A binder must pay for the water it strips from polar groups while fitting closely against nonpolar ones. The site on this target, a DUF4156 domain-containing protein from Gammaproteobacteria, posed both problems, with acidic side chains lying among aromatic rings and exposed backbone.

Target: MRIYLSFCTALVLLSGCDAAEPVMVYESRNALQCETTGISPADSVAKLAAENIEVTETYCGRRTGVVYPAACGMGTGTILIHQIAEAELVTARNIGFQEVSELVDLDAGTGYEFVDCEDE

Starting minibinder, 91 residues: MSAEEVKEKFEKYLKEKLGLTFELINVRPIKTASGRDLWAIQLYSKDQQGTIKIPRDKKEEPSVDVPMADKEIRRKIKKLAEEFVEEEILA

This is the structural model for those sequences.
Amino acid sequence: MRIYLSFCTALVLLSGCDAAEPVMVYESRNALQCETTGISPADSVAKLAAENIEVTETYCGRRTGVVYPAACGMGTGTILIHQIAEAELVTARNIGFQEVSELVDLDAGTGYEFVDCEDE
Amino acid sequence: MSAEEVKEKFEKYLKEKLGLTFELINVRPIKTASGRDLWAIQLYSKDQQGTIKIPRDKKEEPSVDVPMADKEIRRKIKKLAEEFVEEEILA
């Protein structure tokens, strides 16, 4: 008789498997110079929470290598970065988030960096 | 401990314990949205950027997001970061 698949599945899933690594997704804060600091971290998390996506941490960031003219109404390049499970990535993309790796283009000289969420 | 000291010591750990070097390592202190104080260690190599985040003053699990390395290397980096926290941050 067959004695094998149930045992292996239970063991592999619980004790011997590599844990899934979290991924980082972002959205623009849509901050505008002189006008708004954009969406708050809490409101951005709420978008993901509405889809039952757990956010284990939120970071503040900024795009690098992109020029934002110094003028009221222009963007700032600020982003919000959320740590979520890899399994949630497709759903997060469907509601407008992207992986932070998509910001990096070293040939173009663009990327991102972390900044304090409390602007000090 | 200053960001420069963290950078120098972490770079030394990477090289001596794992044989890893990067074209650029940048370290800065950050505070997350939940108020956690971390060192953000950004790693640059050729076409990719990776990030390691470690606690600045208490025991917390490091976060490793280094897409240019395979899964086994990322696991070793996380273990190294845990050692670094115990030996250099919390000591």

Nothing was measured in the laboratory; all structures and effects on binding were computed. Each mutant was made from, and compared with, the best design so far, called the baseline. Residues below belong to the binder unless assigned to the target.

Changing isoleucine 30 to methionine, lysine 31 to tyrosine and glutamine 49 to leucine gave a large predicted loss. Met30 still lay against target Tyr59 and Phe114, and Tyr31 kept the backbone hydrogen bonds but lost contact with target Glu118. Leu49 could not reproduce glutamine's hydrogen bond to the backbone of target Tyr112. Any of these mutations may have contributed.

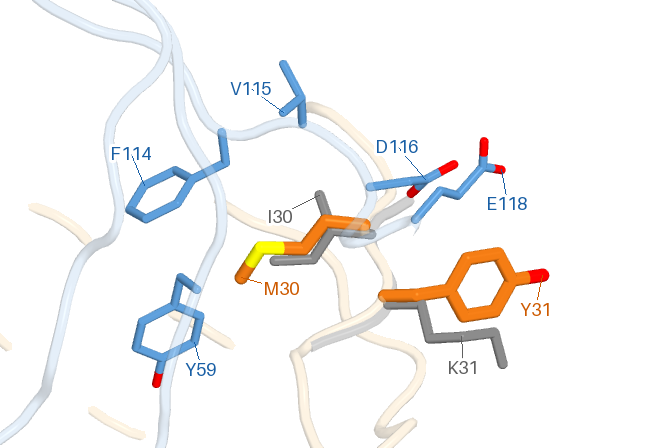
Lysine 31 to tyrosine and isoleucine 30 to methionine near target Tyr59, Phe114 and Asp116, with old side chains gray, new ones orange and target residues blue. Here and below, any dashes link polar atoms that lie close in one sampled model; the discussion ignores those that don't recur across predictions.

Alanine 33 to glutamate, with aspartate 47 to glutamate, was strongly disfavored by the calculation. Glu33 retained alanine's contacts with target Pro41 and Thr58, and position 47 remained peripheral. Elsewhere, Ser63 lost its hydrogen bond to target Gln83. A carboxylate may be costly where a methyl group fitted, although the contacts did not establish this.

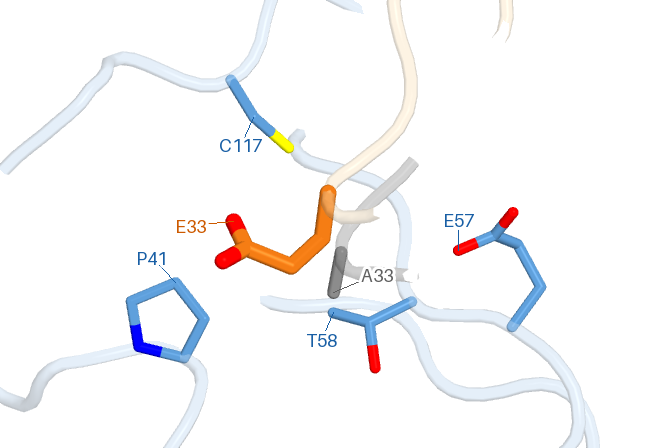
Alanine 33 to glutamate beside target Pro41, Glu57 and Thr58.

The mutant combining alanine 40 to tryptophan, aspartate 47 to valine and glutamine 48 to isoleucine was predicted to bind worse. Trp40 reached target Glu113 as well as Phe114, but positions 47 and 48 lost their glancing contacts, and Gln42 and Gln49 no longer bonded to the backbone of target Tyr112. The added packing apparently did not repay those losses.

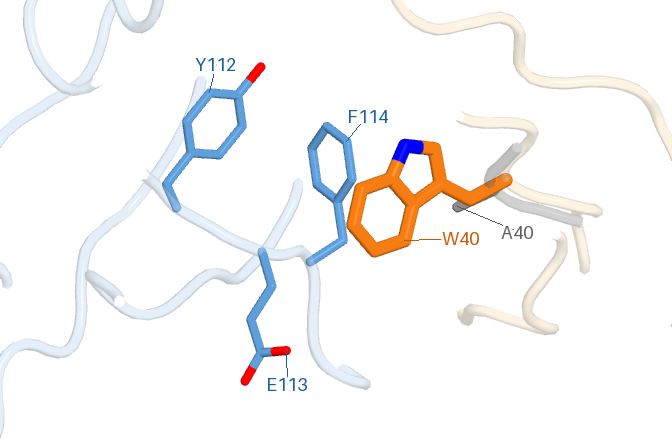
Alanine 40 to tryptophan with target Tyr112, Glu113 and Phe114.

Leucine 38 to glutamate left computed binding about the same. Leucine had only grazed target Tyr59, whereas glutamate packed against it and formed a hydrogen bond. Repulsion from nearby target Glu57 may have cancelled the benefit, and the starting design remained the baseline.

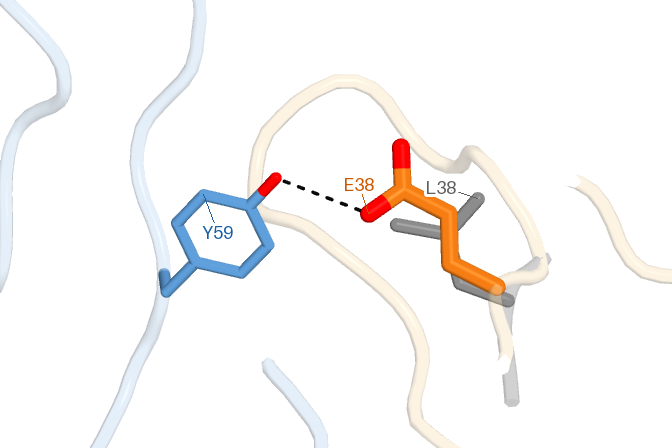
Leucine 38 to glutamate beside target Tyr59.

Changing tyrosine 44 to leucine and proline 67 to leucine gave a predicted gain. Tyr44 had scarcely met target Tyr112, while Leu44 rested on target Val104 and Leu106. In the fourth strand, where proline had made no lasting contact, Leu67 lay against target Pro22, Val23, Met24 and Gln83. Gln49 also moved its hydrogen bond from the target backbone at Tyr112 to Ser101. Burial of nonpolar surface plausibly helped, though neither mutation was tested alone. Both entered the baseline.

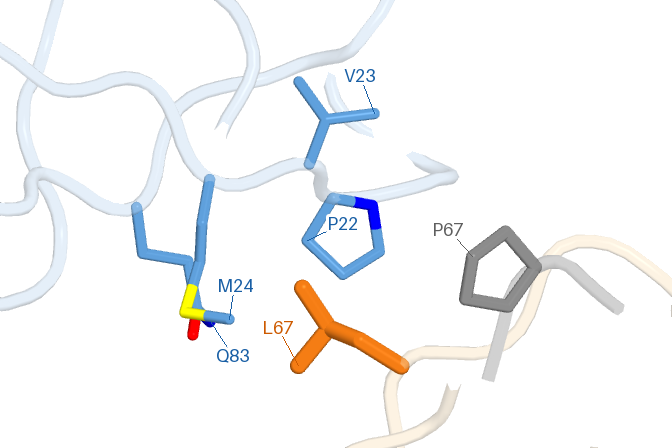
Proline 67 to leucine near target Pro22, Val23, Met24 and Gln83, with the old binder laid onto the new pose.

With glutamine 42 to arginine, computed binding went down sharply. From the second strand, glutamine had hydrogen-bonded to the backbone of target Tyr112 and leaned on target Phe114. Arginine did neither, suggesting that the longer, charged side chain could not adopt the amide's geometry.

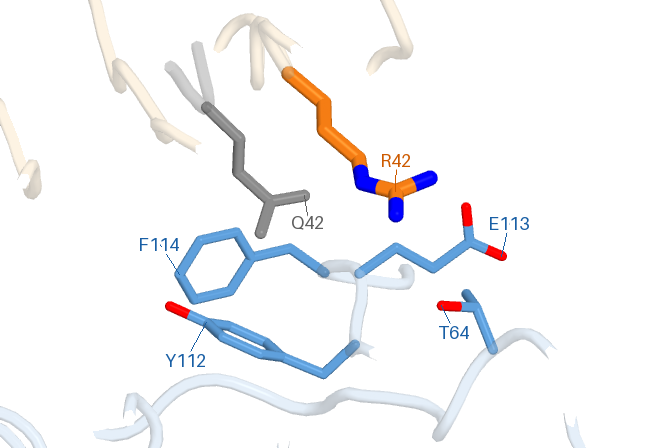
Glutamine 42 to arginine among target Thr64, Tyr112 and Phe114.

Threonine 51 to isoleucine, together with leucine 67 to methionine, was expected to reduce affinity greatly. Thr51 had touched target Met24 and Phe114, and Leu67 the patch around target Met24. The mutant could not be placed reliably on the target, so no new contacts were available to explain the loss.

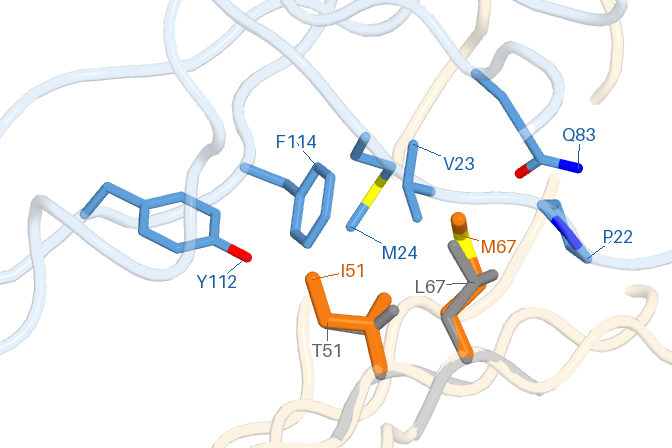
Leucine 67 to methionine and threonine 51 to isoleucine near target Met24, Gln83 and Phe114, with the mutant laid onto the earlier design's pose.

Shortening glutamine 42 to asparagine produced a large predicted loss. The amide remained, but its hydrogen bond to target Tyr112 and its close packing against target Phe114 disappeared. Taken with the arginine result, this suggested that the position required both the reach and the chemistry of glutamine.

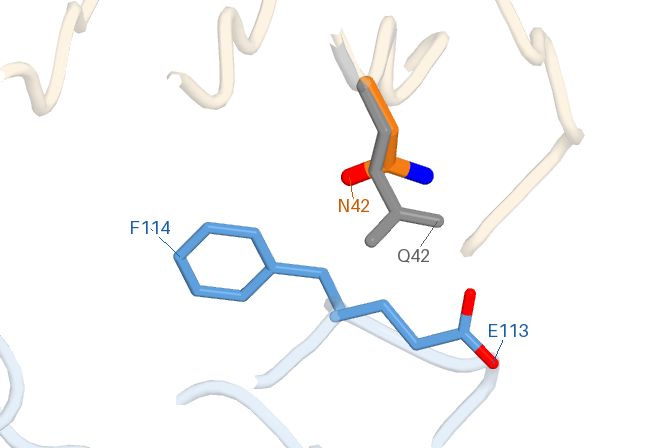
Glutamine 42 to asparagine near target Glu113 and Phe114, with the old binder laid onto the new pose.

The calculation disfavored glutamine 49 to histidine. In the third strand, the ring packed against target Val104 and Tyr112 but gave up glutamine's hydrogen bond to the backbone of target Ser101. Leu44 also lost contact with target Val104. The unreplaced hydrogen bond may have outweighed the new packing.

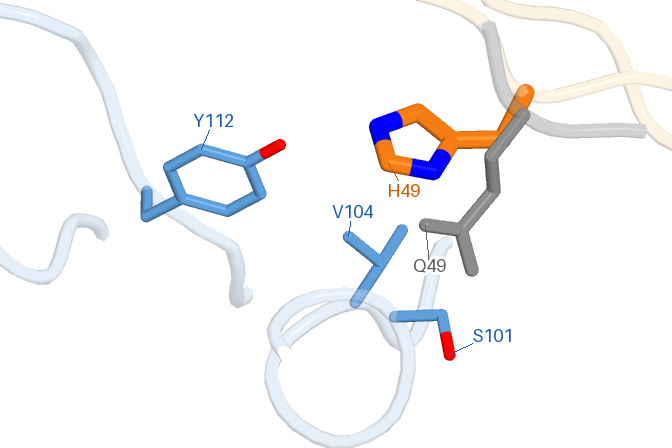
Glutamine 49 to histidine with target Ser101, Val104 and Tyr112.

The isoleucine 30 to valine mutant was predicted to bind much worse. Isoleucine had spanned target Tyr59 and Phe114 from the first strand, whereas valine, smaller by a methylene group, reached only the latter. Poorer filling of the space beside these rings was a likely cause.

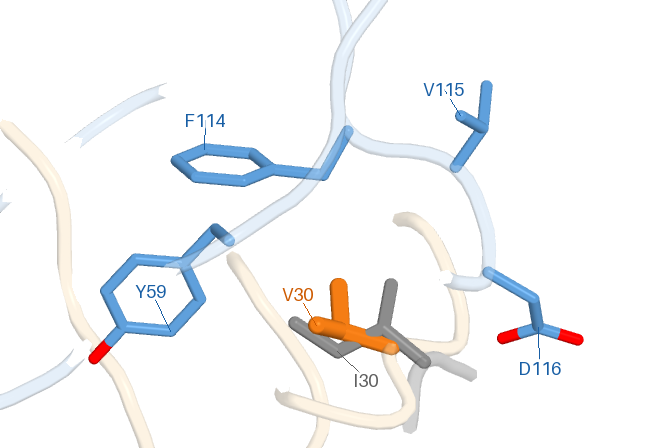
Isoleucine 30 to valine near target Tyr59 and Phe114.

Leucine 44 to arginine was strongly disfavored by the calculation. Arginine kept contact with target Leu106 but not Val104, while Ala40 and Gln42 came away from target Phe114 and Gln49 lost its hydrogen bond. A long, charged side chain at this nonpolar patch may have unsettled its neighbors.

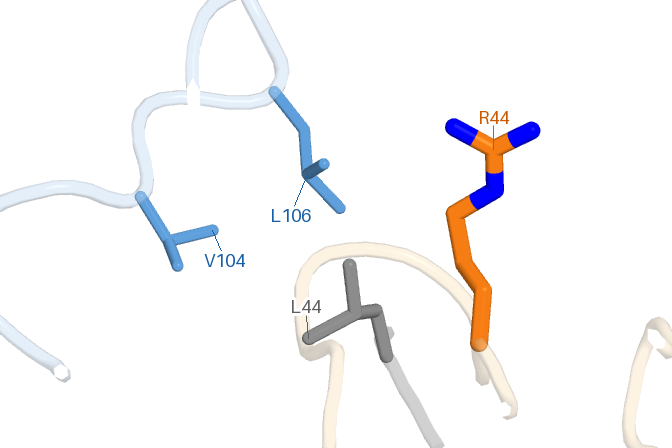
Leucine 44 to arginine beside target Val104 and Leu106.

Combining serine 34 to glutamate with leucine 38 to methionine sent computed binding far down. The loop residue Ser34 had held target Glu57 through both its backbone and its hydroxyl. Glu34 replaced those hydrogen bonds with an approach between like charges, and Met38 lost leucine's faint contact with target Tyr59. Repulsion was a plausible cause, though the mutations were not separated.

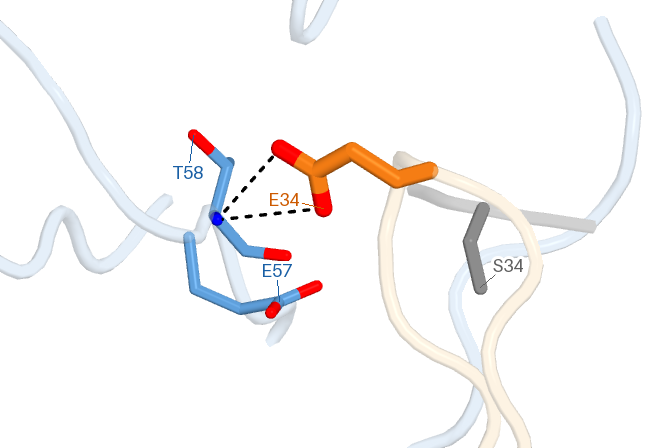
Serine 34 to glutamate near target Glu57 and Thr58.

Arginine 36 to leucine, paired with leucine 67 to serine, brought a large predicted loss. The former removed a salt bridge to target Glu57, and the latter reduced a broad packing surface to a light touch on target Met24. Either loss, or both, could have been responsible.

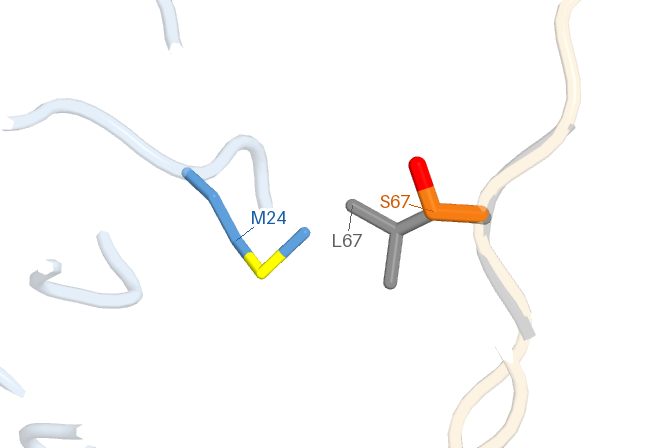
Leucine 67 to serine beside target Met24, with the old binder laid onto the new pose.

Lysine 53 to leucine was expected to enhance affinity. Both side chains lay against target Tyr59 and Phe114 from the third strand, so leucine probably offered similar packing without the cost of partly burying a charge. Nearby contacts shifted too: Ile30 left target Tyr59 for Val115 and Asp116, and Ala40 and Gln42 left target Phe114. Those particular contacts were thus dispensable in this setting. Leu53 joined the baseline.

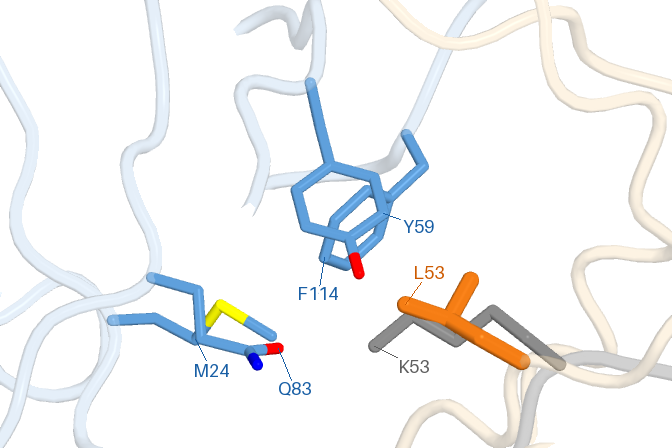
Lysine 53 to leucine among target Met24, Tyr59, Gln83 and Phe114.

A mutant carrying threonine 32 to glutamate, serine 45 to leucine and threonine 51 to phenylalanine was predicted to bind far worse. Glu32 set a negative charge beside target Glu57, where threonine had made a hydrogen bond, and Ser34 lost its bonds to the same residue. Leu45 made no lasting contact, while Phe51 reached target Tyr112 in addition to Phe114. Disruption around the target carboxylate seemed the likeliest explanation, but it was not isolated.

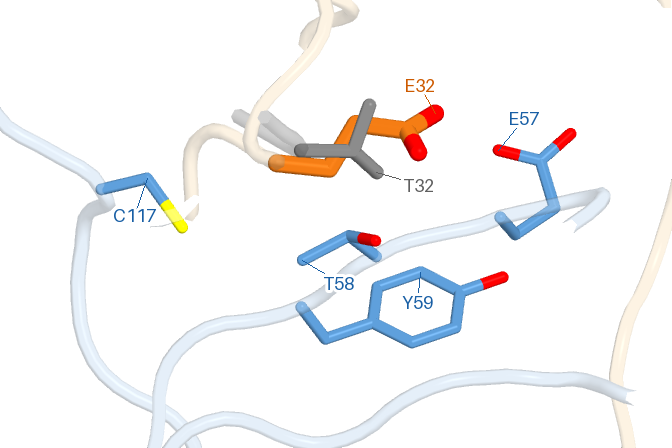
Threonine 32 to glutamate near target Glu57, Thr58 and Tyr59.

Glutamine 49 to histidine, repeated on the baseline containing Leu53, left predicted affinity essentially unchanged. Here glutamine bonded to the backbone of target Tyr112, and histidine preserved that bond while packing against target Val104 and Tyr112. Retaining a hydrogen bond may explain why the mutation was now tolerated. The baseline kept Gln49.

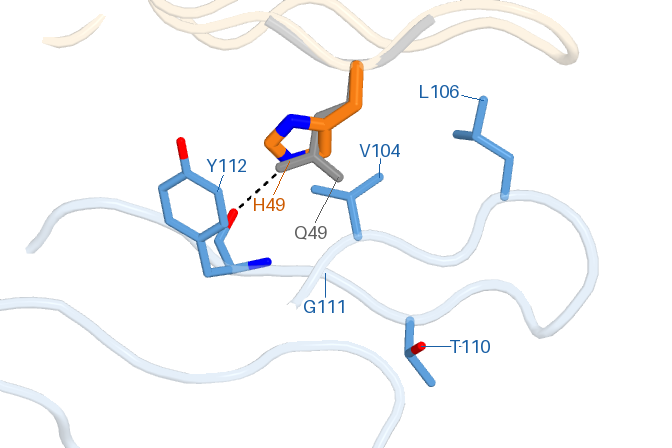
Glutamine 49 to histidine with target Val104, Leu106 and Tyr112.

The calculation strongly disfavored arginine 28 to glutamate combined with leucine 38 to methionine. Although close to target Arg62, Arg28 had formed a salt bridge with target Glu113 and a hydrogen bond to the backbone of target Phe114. Neither Glu28 nor Met38 engaged the target. Losing the arginine probably mattered, but methionine, also present in an earlier disfavored mutant, could not be excluded.

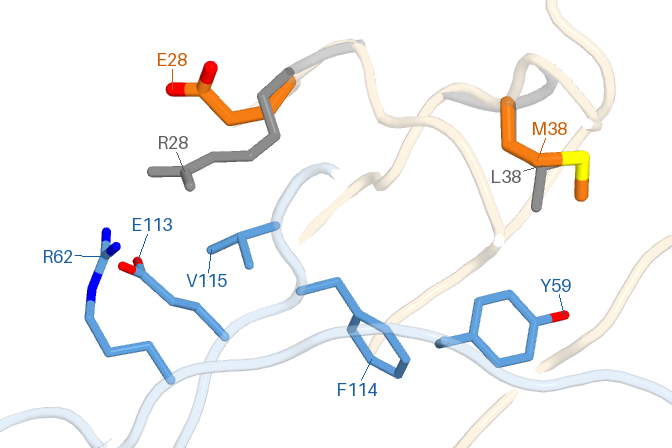
Arginine 28 to glutamate and leucine 38 to methionine near target Tyr59, Arg62, Glu113 and Phe114.

With leucine 24 to glutamine, glutamine 49 to histidine and arginine 74 to lysine, computed binding went up. Position 24 stayed clear of the target, His49 again kept the hydrogen bond and added packing against target Tyr112, and Lys74, in the second helix, preserved the salt bridge to target Glu21. Histidine alone had been neutral on this baseline, so the contacts did not explain the gain. All three mutations were retained.

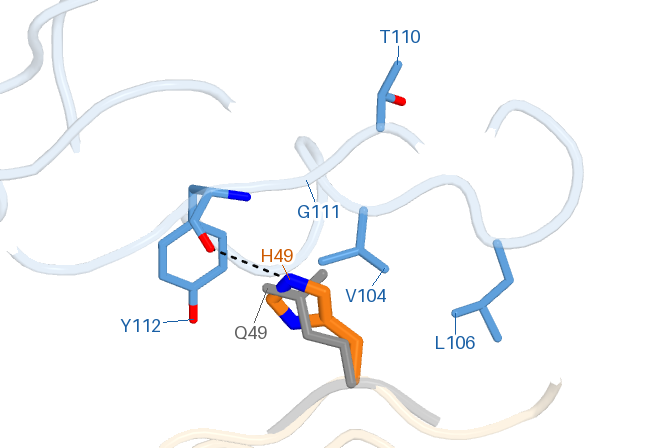
Glutamine 49 to histidine beside target Val104, Gly111 and Tyr112.

This mutant was the best design overall and was predicted to bind far better than the start, with a confidently modelled interface. It carried Gln24, Leu44, His49, Leu53, Leu67 and Lys74.

Final design: MSAEEVKEKFEKYLKEKLGLTFEQINVRPIKTASGRDLWAIQLLSKDQHGTILIPRDKKEEPSVDVLMADKEIKRKIKKLAEEFVEEEILA

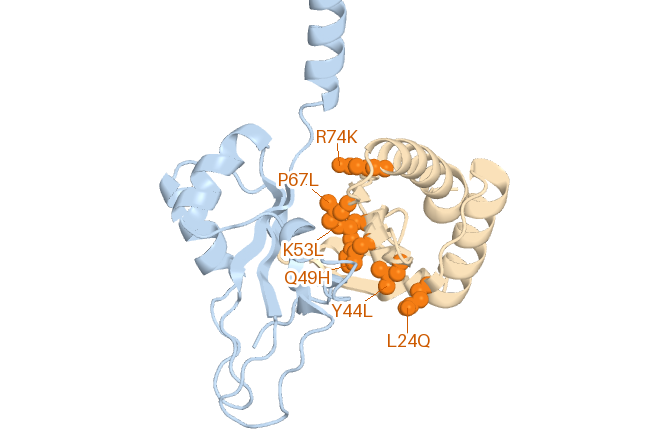
The final complex, with the target pale blue, the binder pale orange and side chains that differ from the start shown as orange spheres.

The predictions favored a binder that covered the target's Met24, Tyr59 and Phe114 with aliphatic side chains: isoleucine at 30 and leucine at 53 and 67, alongside Thr51. Leucine was preferred to arginine at 44, although it was not among the final contacts. Around this center, the favored designs met target Glu57 with hydroxyls at 32 and 34 and arginine at 36, target Glu113 with arginine at 28, and target Glu21 with a positive charge at 74. They held the target backbone through the main chain at 31 and 33, glutamine at 42, and a hydrogen-bonding side chain at 49. The calculations argued against shrinking Ile30 or replacing Gln42 and, less directly because the mutations came in groups, against acidic residues at 28 or 32 to 34 and a small polar residue at 67.